User: The target is a glutathione S-transferase from Pseudomonadota.

Target sequence: MILHDLSAGMHPRRVRIFMAEKGISIERREVDAAGGANALPDFLRLNPLGKLPVLELDDGSAIAESLAICRYLEALHPQPPLMGQTPQGSAHIEMWTLRMDHELSQPIALAFVHSSDFYRGRVEQVPEVAGWARNRALQTMAWLDGELAERSHIAGDDYTLADIVAQCACVLGKAVGLRIPPEMTNLSRWFAQVSARPTARA

Starting nanobody: EVKLVESGGGLVQPGGSLRLSCAASGFTVSDADMGWYRQTPGKQRDLVADIIGDPFPNYGDSVKGRFTISRDNTKNTVYLQMNSLKPEDTAVYYCAADLLYTTDPPYWGQGTQVTVSS

Predicted complex (target, then binder):
């Protein structure tokens, strides 16, 4: 298998951390997104949306979407479990994973698209959208701070894919001027805890 | 202990070049958003260049095309290559580090003086 990767990307980082937590080693190939390689026919055959990451299987088929890739890898390598082991447990972790993706990652990614030099000239950037998106992400952080008052991880007591998604989002948040406020002590504790894992550097 | 030490400043003629270095200890530069700022007397520190959201550098408008930020992970050092220097580039230049995996506020070096004059 080959992981088509963008080292700077928030979404590919989810897969690298997931693989590291499971002790999985897959050949990585960096895609020159700055040079437009993800828009060329060779890449678009793997993912017609031109987005990264993409897991290319040995039969030449491909799985796009970071969370779909993680689900595939969980099925191949069930230990340690990152996505639950029962129907209810798995649904609970997926609920929190989707909450982190929709309510934290997406606003931060939107802020990055509308403010970063990487996207200058690639999209019509609207600074007011970046400001609005940062405020949406800050509201999610305040809510999460409350949720983490009584538990150690995003979805419960265990480290899961929900923590990976949220941590990747918080790291990208710094690039858009969004830090975890110091008064959010529970979120700060959680961030320090998950970031201390060696796999955070994958 | 997190520490940043700038070097490479000095006096240079207009049109000349300098390379600033920021040697880091107590953390790995690849684990931080690294930047250069500059300050003239009586003014706030202004962004010159940073590496945020690896590896996409940002530049202040007045230095685009003339300055280049780079990182050498084997030496744990960040550089600012300054070309086509102008008198208005005269300032104290500061290295800053914003650690990716902590909630610490940014760390700053002591600064290095750059003077561009005839």

Reply: Every structure and change in binding described here is predicted rather than measured.

User: Numbering sequentially along each chain, what does Pro106Ile in the nanobody's CDR3 do?

Reply: It scores above the start and becomes the best design so far. Proline rests against target Arg179, whereas isoleucine only grazes it. The benefit may be indirect, since salt bridges appear from binder Asp98 to target Lys174 and from binder Lys64 to target Asp117.

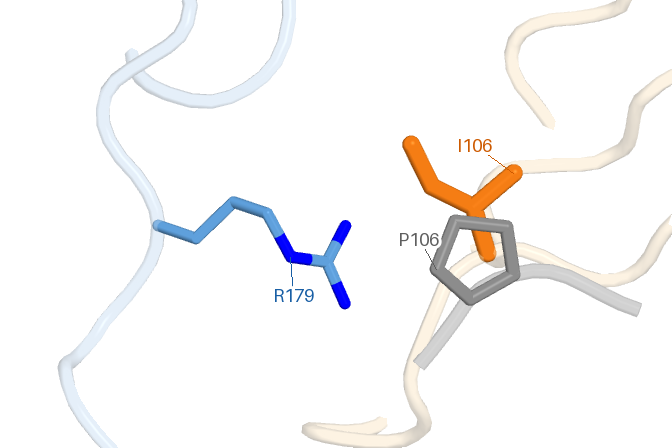
Pro106Ile is shown beside Arg179, with the old side chain gray, the new one orange and the target blue. Here and below, any dashes link polar atoms that lie close in one sampled model; the text counts only contacts that most of the models share.

User: What about Gly53Glu/Asp104Ser, in CDR2 and CDR3?

Reply: This mutant comes out behind in the prediction and is dropped. Glutamate presses against target Ala8, which glycine hardly reaches, and serine keeps the backbone hydrogen bond to target Arg179. These contacts explain little, and neither mutation can be singled out.

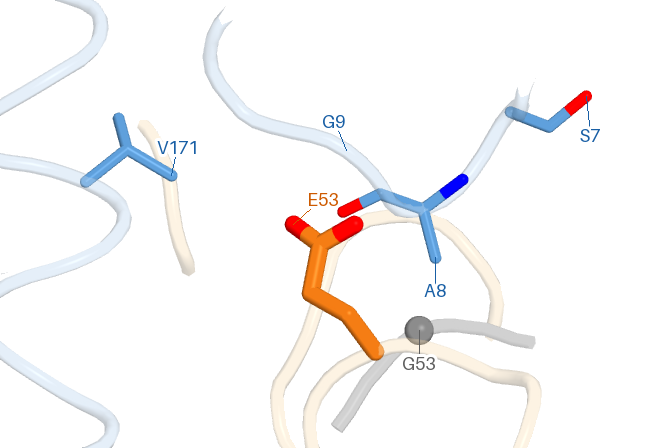
Gly53Glu is shown with target Ser7, Ala8, Gly9 and Val171.

User: How does Tyr101Ala/Ile106Leu in CDR3 fare?

Reply: It scores far below the best design so far. Binder Tyr101 lies against target Val171 and Arg201, while position 106 only brushes target Arg179. The mutant cannot be placed reliably, so its contacts are unknown. Losing the aromatic ring is a plausible cause, though the leucine may contribute.

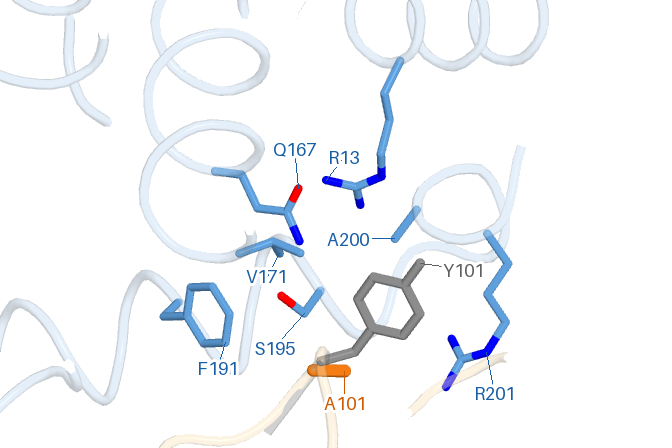
Tyr101Ala is overlaid on the earlier pose, near target Val171, Phe191 and Arg201.

User: And Tyr101Gln alone?

Reply: That comes out far behind in the prediction, again without a dependable pose. Glutamine can form hydrogen bonds but lacks tyrosine's broad, flat face, which suggests that the ring matters for covering target Val171 and Arg201. Tyrosine stays.

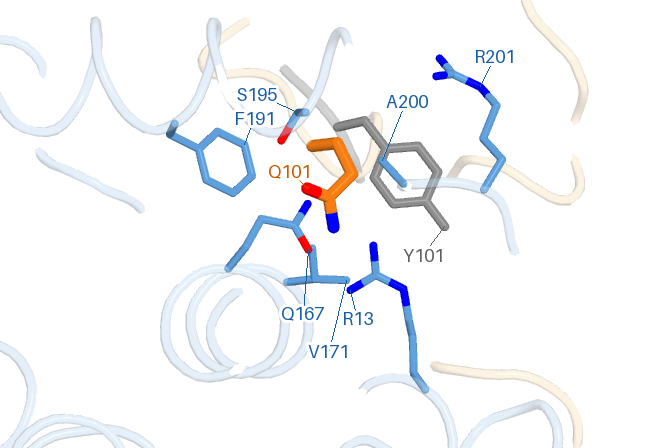
Tyr101Gln is overlaid on the earlier pose, near target Gln167, Val171 and Arg201.

User: What happens next door with Thr102Val?

Reply: The mutant scores below the best design so far. Swapping a hydroxyl for a methyl preserves the backbone hydrogen bond to target Lys174, and binder Thr103 gains contact with target Ile180. However, target Asp117 loses its hydrogen bonds with binder Asn58 and Tyr59 and its salt bridge with binder Lys64. Those distant losses may account for the decline.

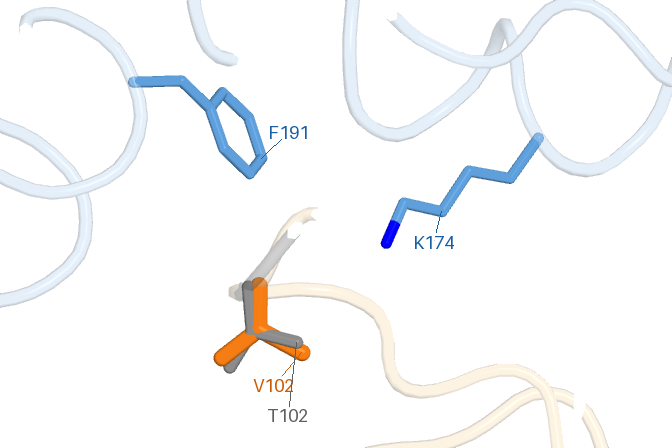
Thr102Val is shown with target Lys174 and Phe191.

User: What does Leu100Phe/Asp104Glu do in the same loop?

Reply: It comes out far behind in the prediction. Phenylalanine meets target Val171 as leucine does, and glutamate retains the backbone hydrogen bond to target Arg179. Both side chains grow, but the contacts reveal no cause for so large a drop.

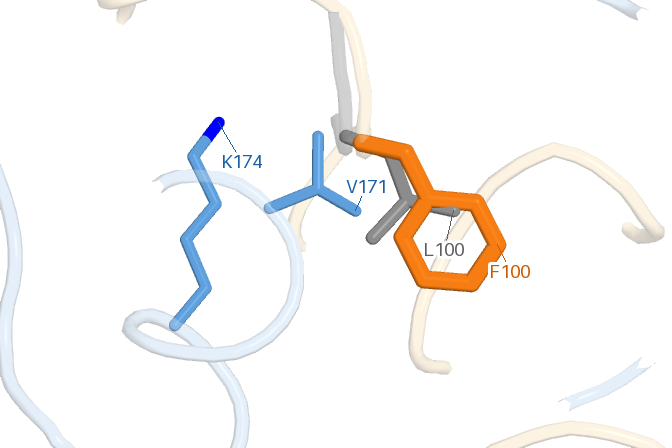
Leu100Phe is shown with target Val171 and Lys174.

User: How about Asp98Tyr, also in CDR3?

Reply: This scores far below the best design so far. Aspartate touches target Lys174 and forms salt bridges with both it and target Arg179. With tyrosine, no trustworthy pose emerges, probably because a bulky neutral ring cannot replace a small acid beside two positive charges.

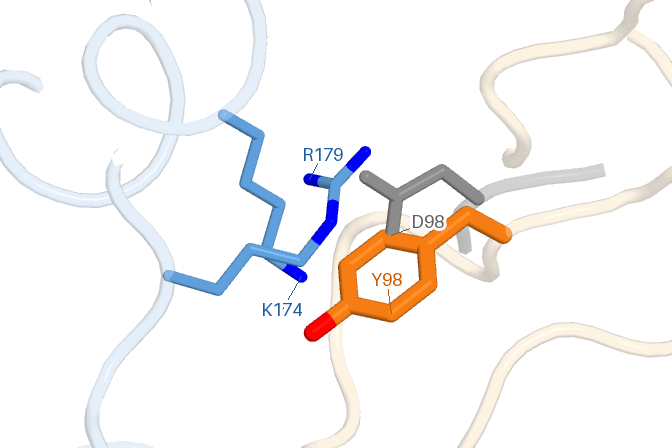
Asp98Tyr is shown with target Lys174 and Arg179.

User: What comes of Asp33Ile/Thr103Val, in CDR1 and CDR3?

Reply: The pair comes out ahead in the prediction, and both mutations join Pro106Ile. Isoleucine settles against target Lys174 and Ala175, which aspartate only skims. Valine keeps threonine's contact with target Ser188 and adds target Phe191, although binder Ile52 loses contact with target Ala175. Better nonpolar packing is a reasonable explanation, but the credit cannot be divided.

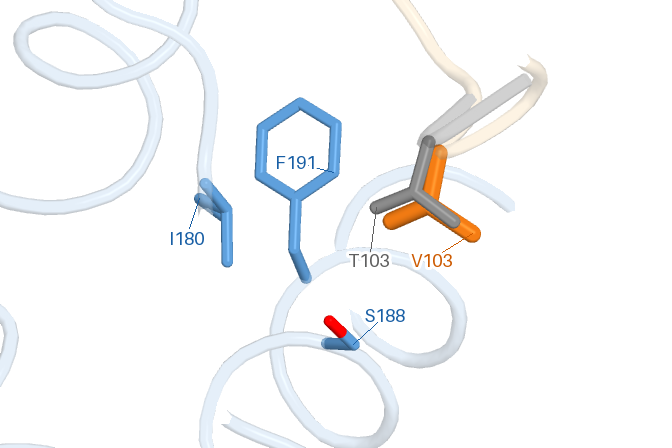
Thr103Val is shown with target Ile180, Ser188 and Phe191.

User: And Phe56Met/Ile106Val, in CDR2 and CDR3?

Reply: It scores far below the best design so far, and the nanobody adopts a different pose. Phenylalanine nestles against target Ala8, Phe112 and Phe118, whereas methionine ends up on target Val176 and Gly177. Valine loses isoleucine's faint touch on target Arg179. The aromatic patch may need a ring as its partner, though this pair does not isolate that effect.

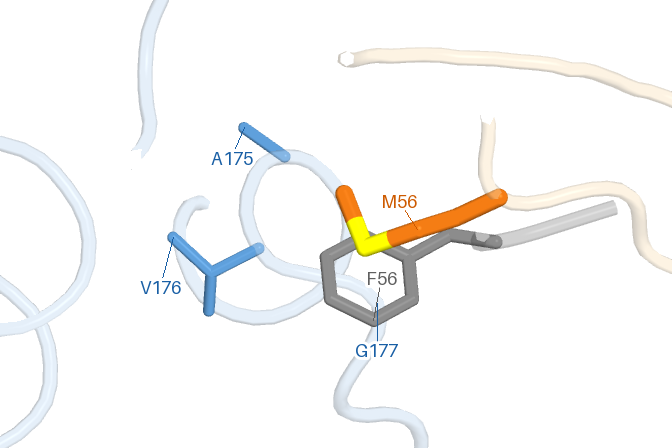
Phe56Met is shown near target Ala175, Val176 and Gly177, with the old binder overlaid on the new pose.

User: What does Asn58Leu do in CDR2?

Reply: In the prediction it comes out behind. Asparagine lies against target Asp117 and hydrogen-bonds to its backbone. Leucine's side chain cannot make that bond and merely grazes target Ser115 and Asp117, a likely reason for the decline. Elsewhere, binder Ile52 regains target Ala175, while binder Asp98 loses its packing against target Lys174.

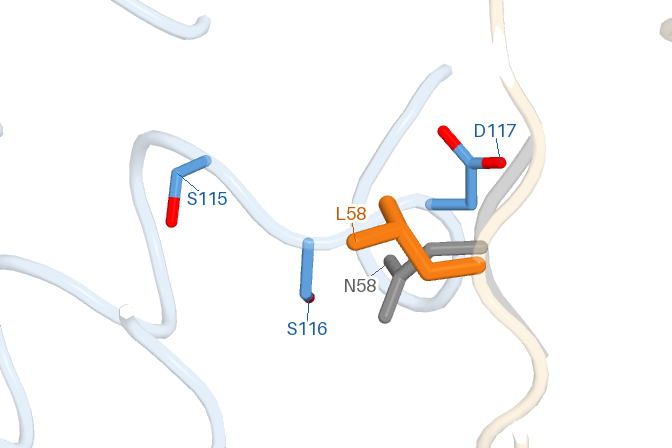
Asn58Leu is shown with target Ser115, Ser116 and Asp117.

User: How does nearby Pro55Asn fare?

Reply: It scores far below the best design so far. Proline sits against target Phe118, but asparagine finds no lasting contact and the pose changes. Proline may supply both a nonpolar surface and a backbone shape that positions the neighboring binder Phe56.

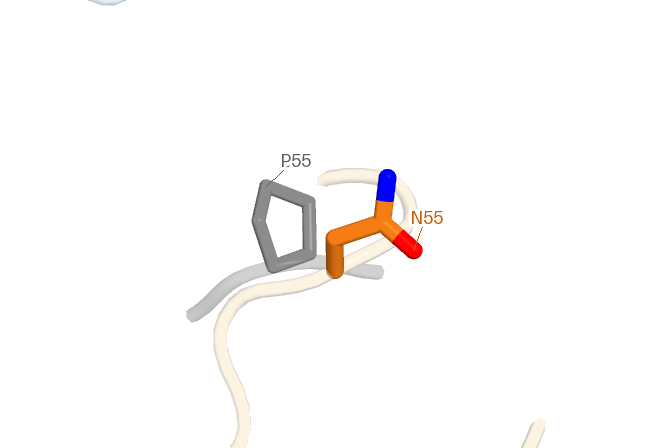
Pro55Asn is shown with the old binder overlaid on the new pose and no target residue close enough to draw.

User: And Pro57Ile in that loop?

Reply: This mutant scores above the best design so far and is carried forward. Both residues have only a glancing contact with target Asp117, but binder Ile52, Pro55 and Ile106 gain packing against target Ala175, Ala34 and Arg179, respectively. Replacing this proline may let the nanobody seat itself more closely.

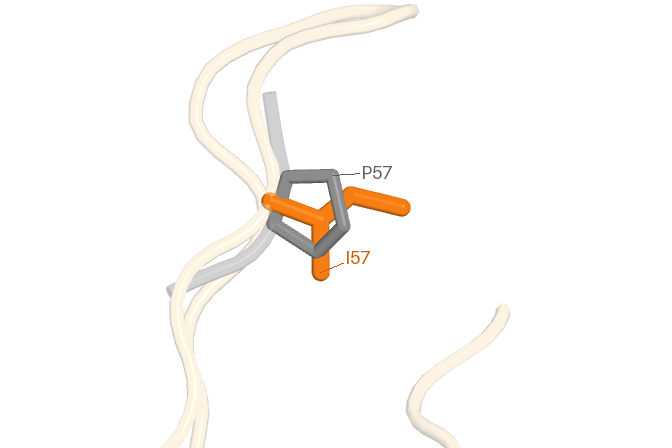
Pro57Ile is shown with no target residue close enough to draw.

User: What about Ile57Tyr at the same position?

Reply: It scores about level, so isoleucine stays. Tyrosine brushes target Phe118 as well as Asp117, while binder Ile106 loses its packing against target Arg179. That fits a position where relief from proline's constraint matters more than the particular side chain.

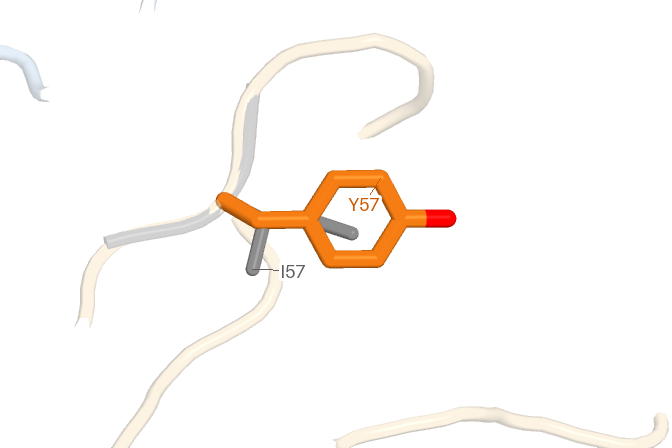
Ile57Tyr is shown with no target residue within drawing range.

User: What does Asp98Tyr do on this updated design?

Reply: Again it comes out far behind in the prediction, with no reliable placement. The mutations gathered since apparently cannot make up for removing the salt bridges to target Lys174 and Arg179.

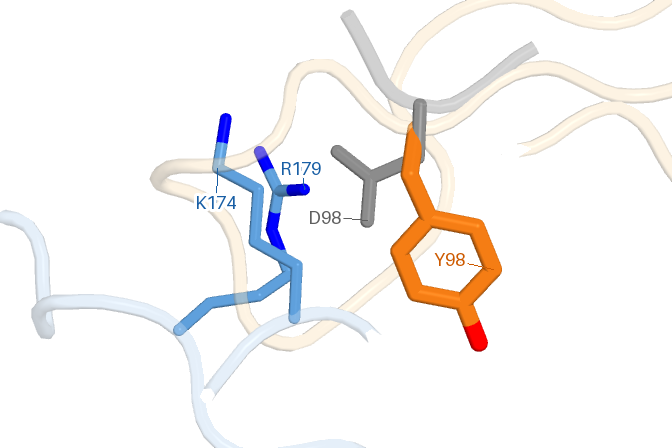
Asp98Tyr is overlaid on the earlier pose, beside target Lys174 and Arg179.

User: How about Val103Leu in CDR3?

Reply: The prediction is roughly a tie, and valine is kept. Leucine retains target Ser188 and Phe191 and also reaches Ile180. Meanwhile, binder Asp98 and Ile106 lose packing against target Lys174 and Arg179, respectively, so the gain and losses may cancel.

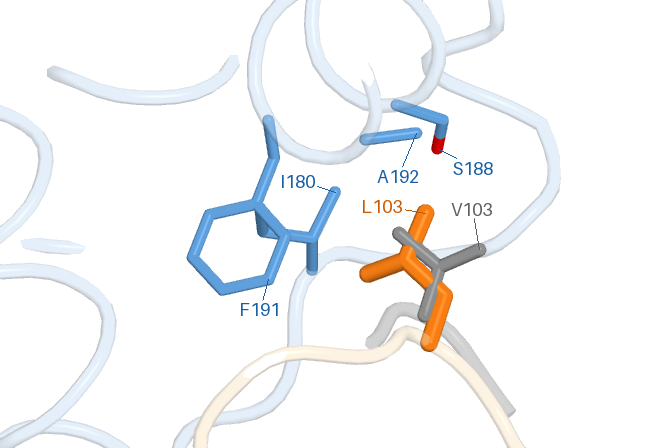
Val103Leu is shown with target Ile180, Ser188, Phe191 and Ala192.

User: What if Ile106Pro restores the starting residue?

Reply: It scores about the same as the best design so far, which keeps isoleucine. Either residue now rests against target Arg179. Isoleucine's earlier advantage therefore seems to depend on the surrounding sequence.

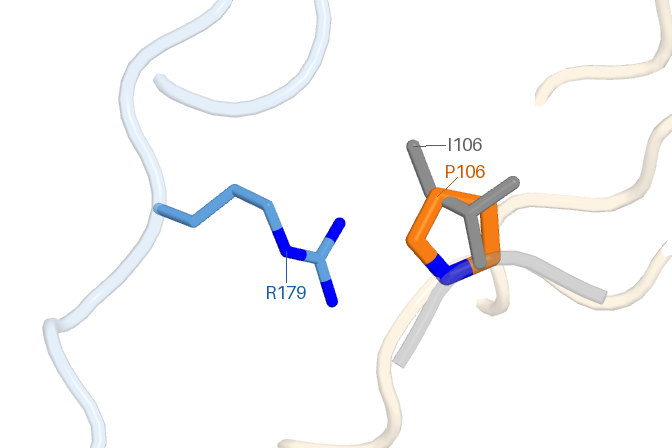
Ile106Pro is shown beside target Arg179.

User: And Asn58Asp/Leu99Ala, in CDR2 and CDR3?

Reply: That mutant comes out far behind in the prediction and takes another pose. Position 58 trades its hydrogen bond to the backbone of target Asp117 for a salt bridge with target Arg179. Position 99 loses its backbone hydrogen bond to target Lys174 and just skims target Ala8. Repulsion between the new aspartate and target Asp117 could contribute, as could the loss of leucine's bulk.

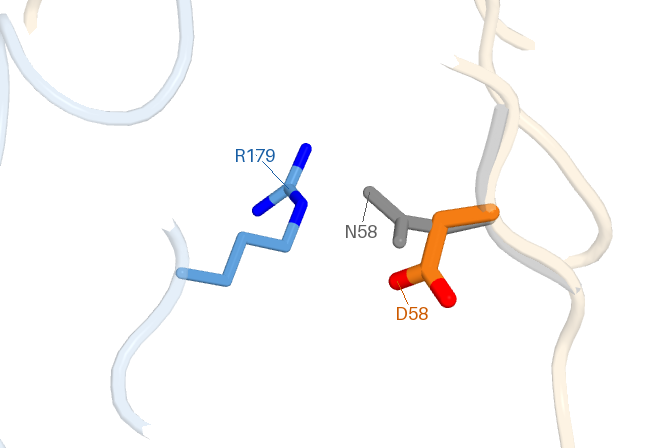
Asn58Asp is shown beside target Arg179, with the old binder overlaid on the new pose.

User: Which design is best overall?

Reply: Asp33Ile/Pro57Ile/Thr103Val/Pro106Ile, which scores far above the start and has a confidently predicted interface.

Its sequence: EVKLVESGGGLVQPGGSLRLSCAASGFTVSDAIMGWYRQTPGKQRDLVADIIGDPFINYGDSVKGRFTISRDNTKNTVYLQMNSLKPEDTAVYYCAADLLYTVDPIYWGQGTQVTVSS

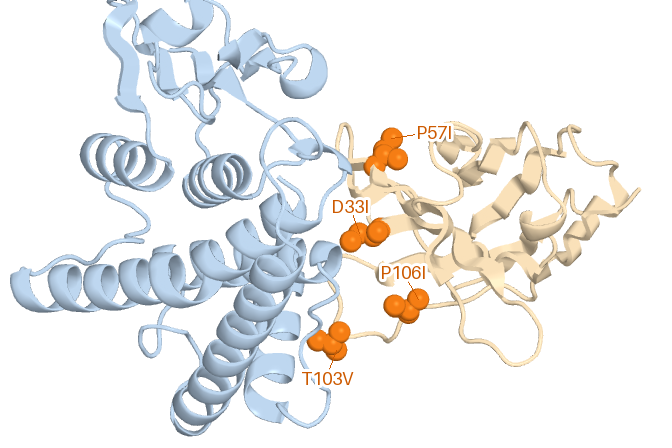
The final complex shows the target in pale blue, the binder in pale orange and the mutated side chains as orange spheres.

User: What does this target want from a binder?

Reply: In CDR3, the predictions favor a small acid at 98 for target Lys174 and Arg179, and tyrosine at 101 against target Val171 and Arg201. Binder Leu100 also covers target Val171, while the backbone at 99, 102 and 104 hydrogen-bonds to target Lys174 or Arg179.

In CDR2, they favor proline at 55 and probably an aromatic ring at 56 around target Phe118, plus a neutral hydrogen-bonding side chain at 58 for the backbone of target Asp117. Nonpolar residues at binder positions 33 and 103 help as a pair. There is latitude for isoleucine or tyrosine at 57, valine or leucine at 103 and, in the final design, isoleucine or proline at 106.

The predictions argue against replacing the acid at 98 with a ring, removing the rings at 55 or 101, or making 58 or 102 nonpolar. Enlarging 100 and 104 together is also disfavored, even though their contacts persist.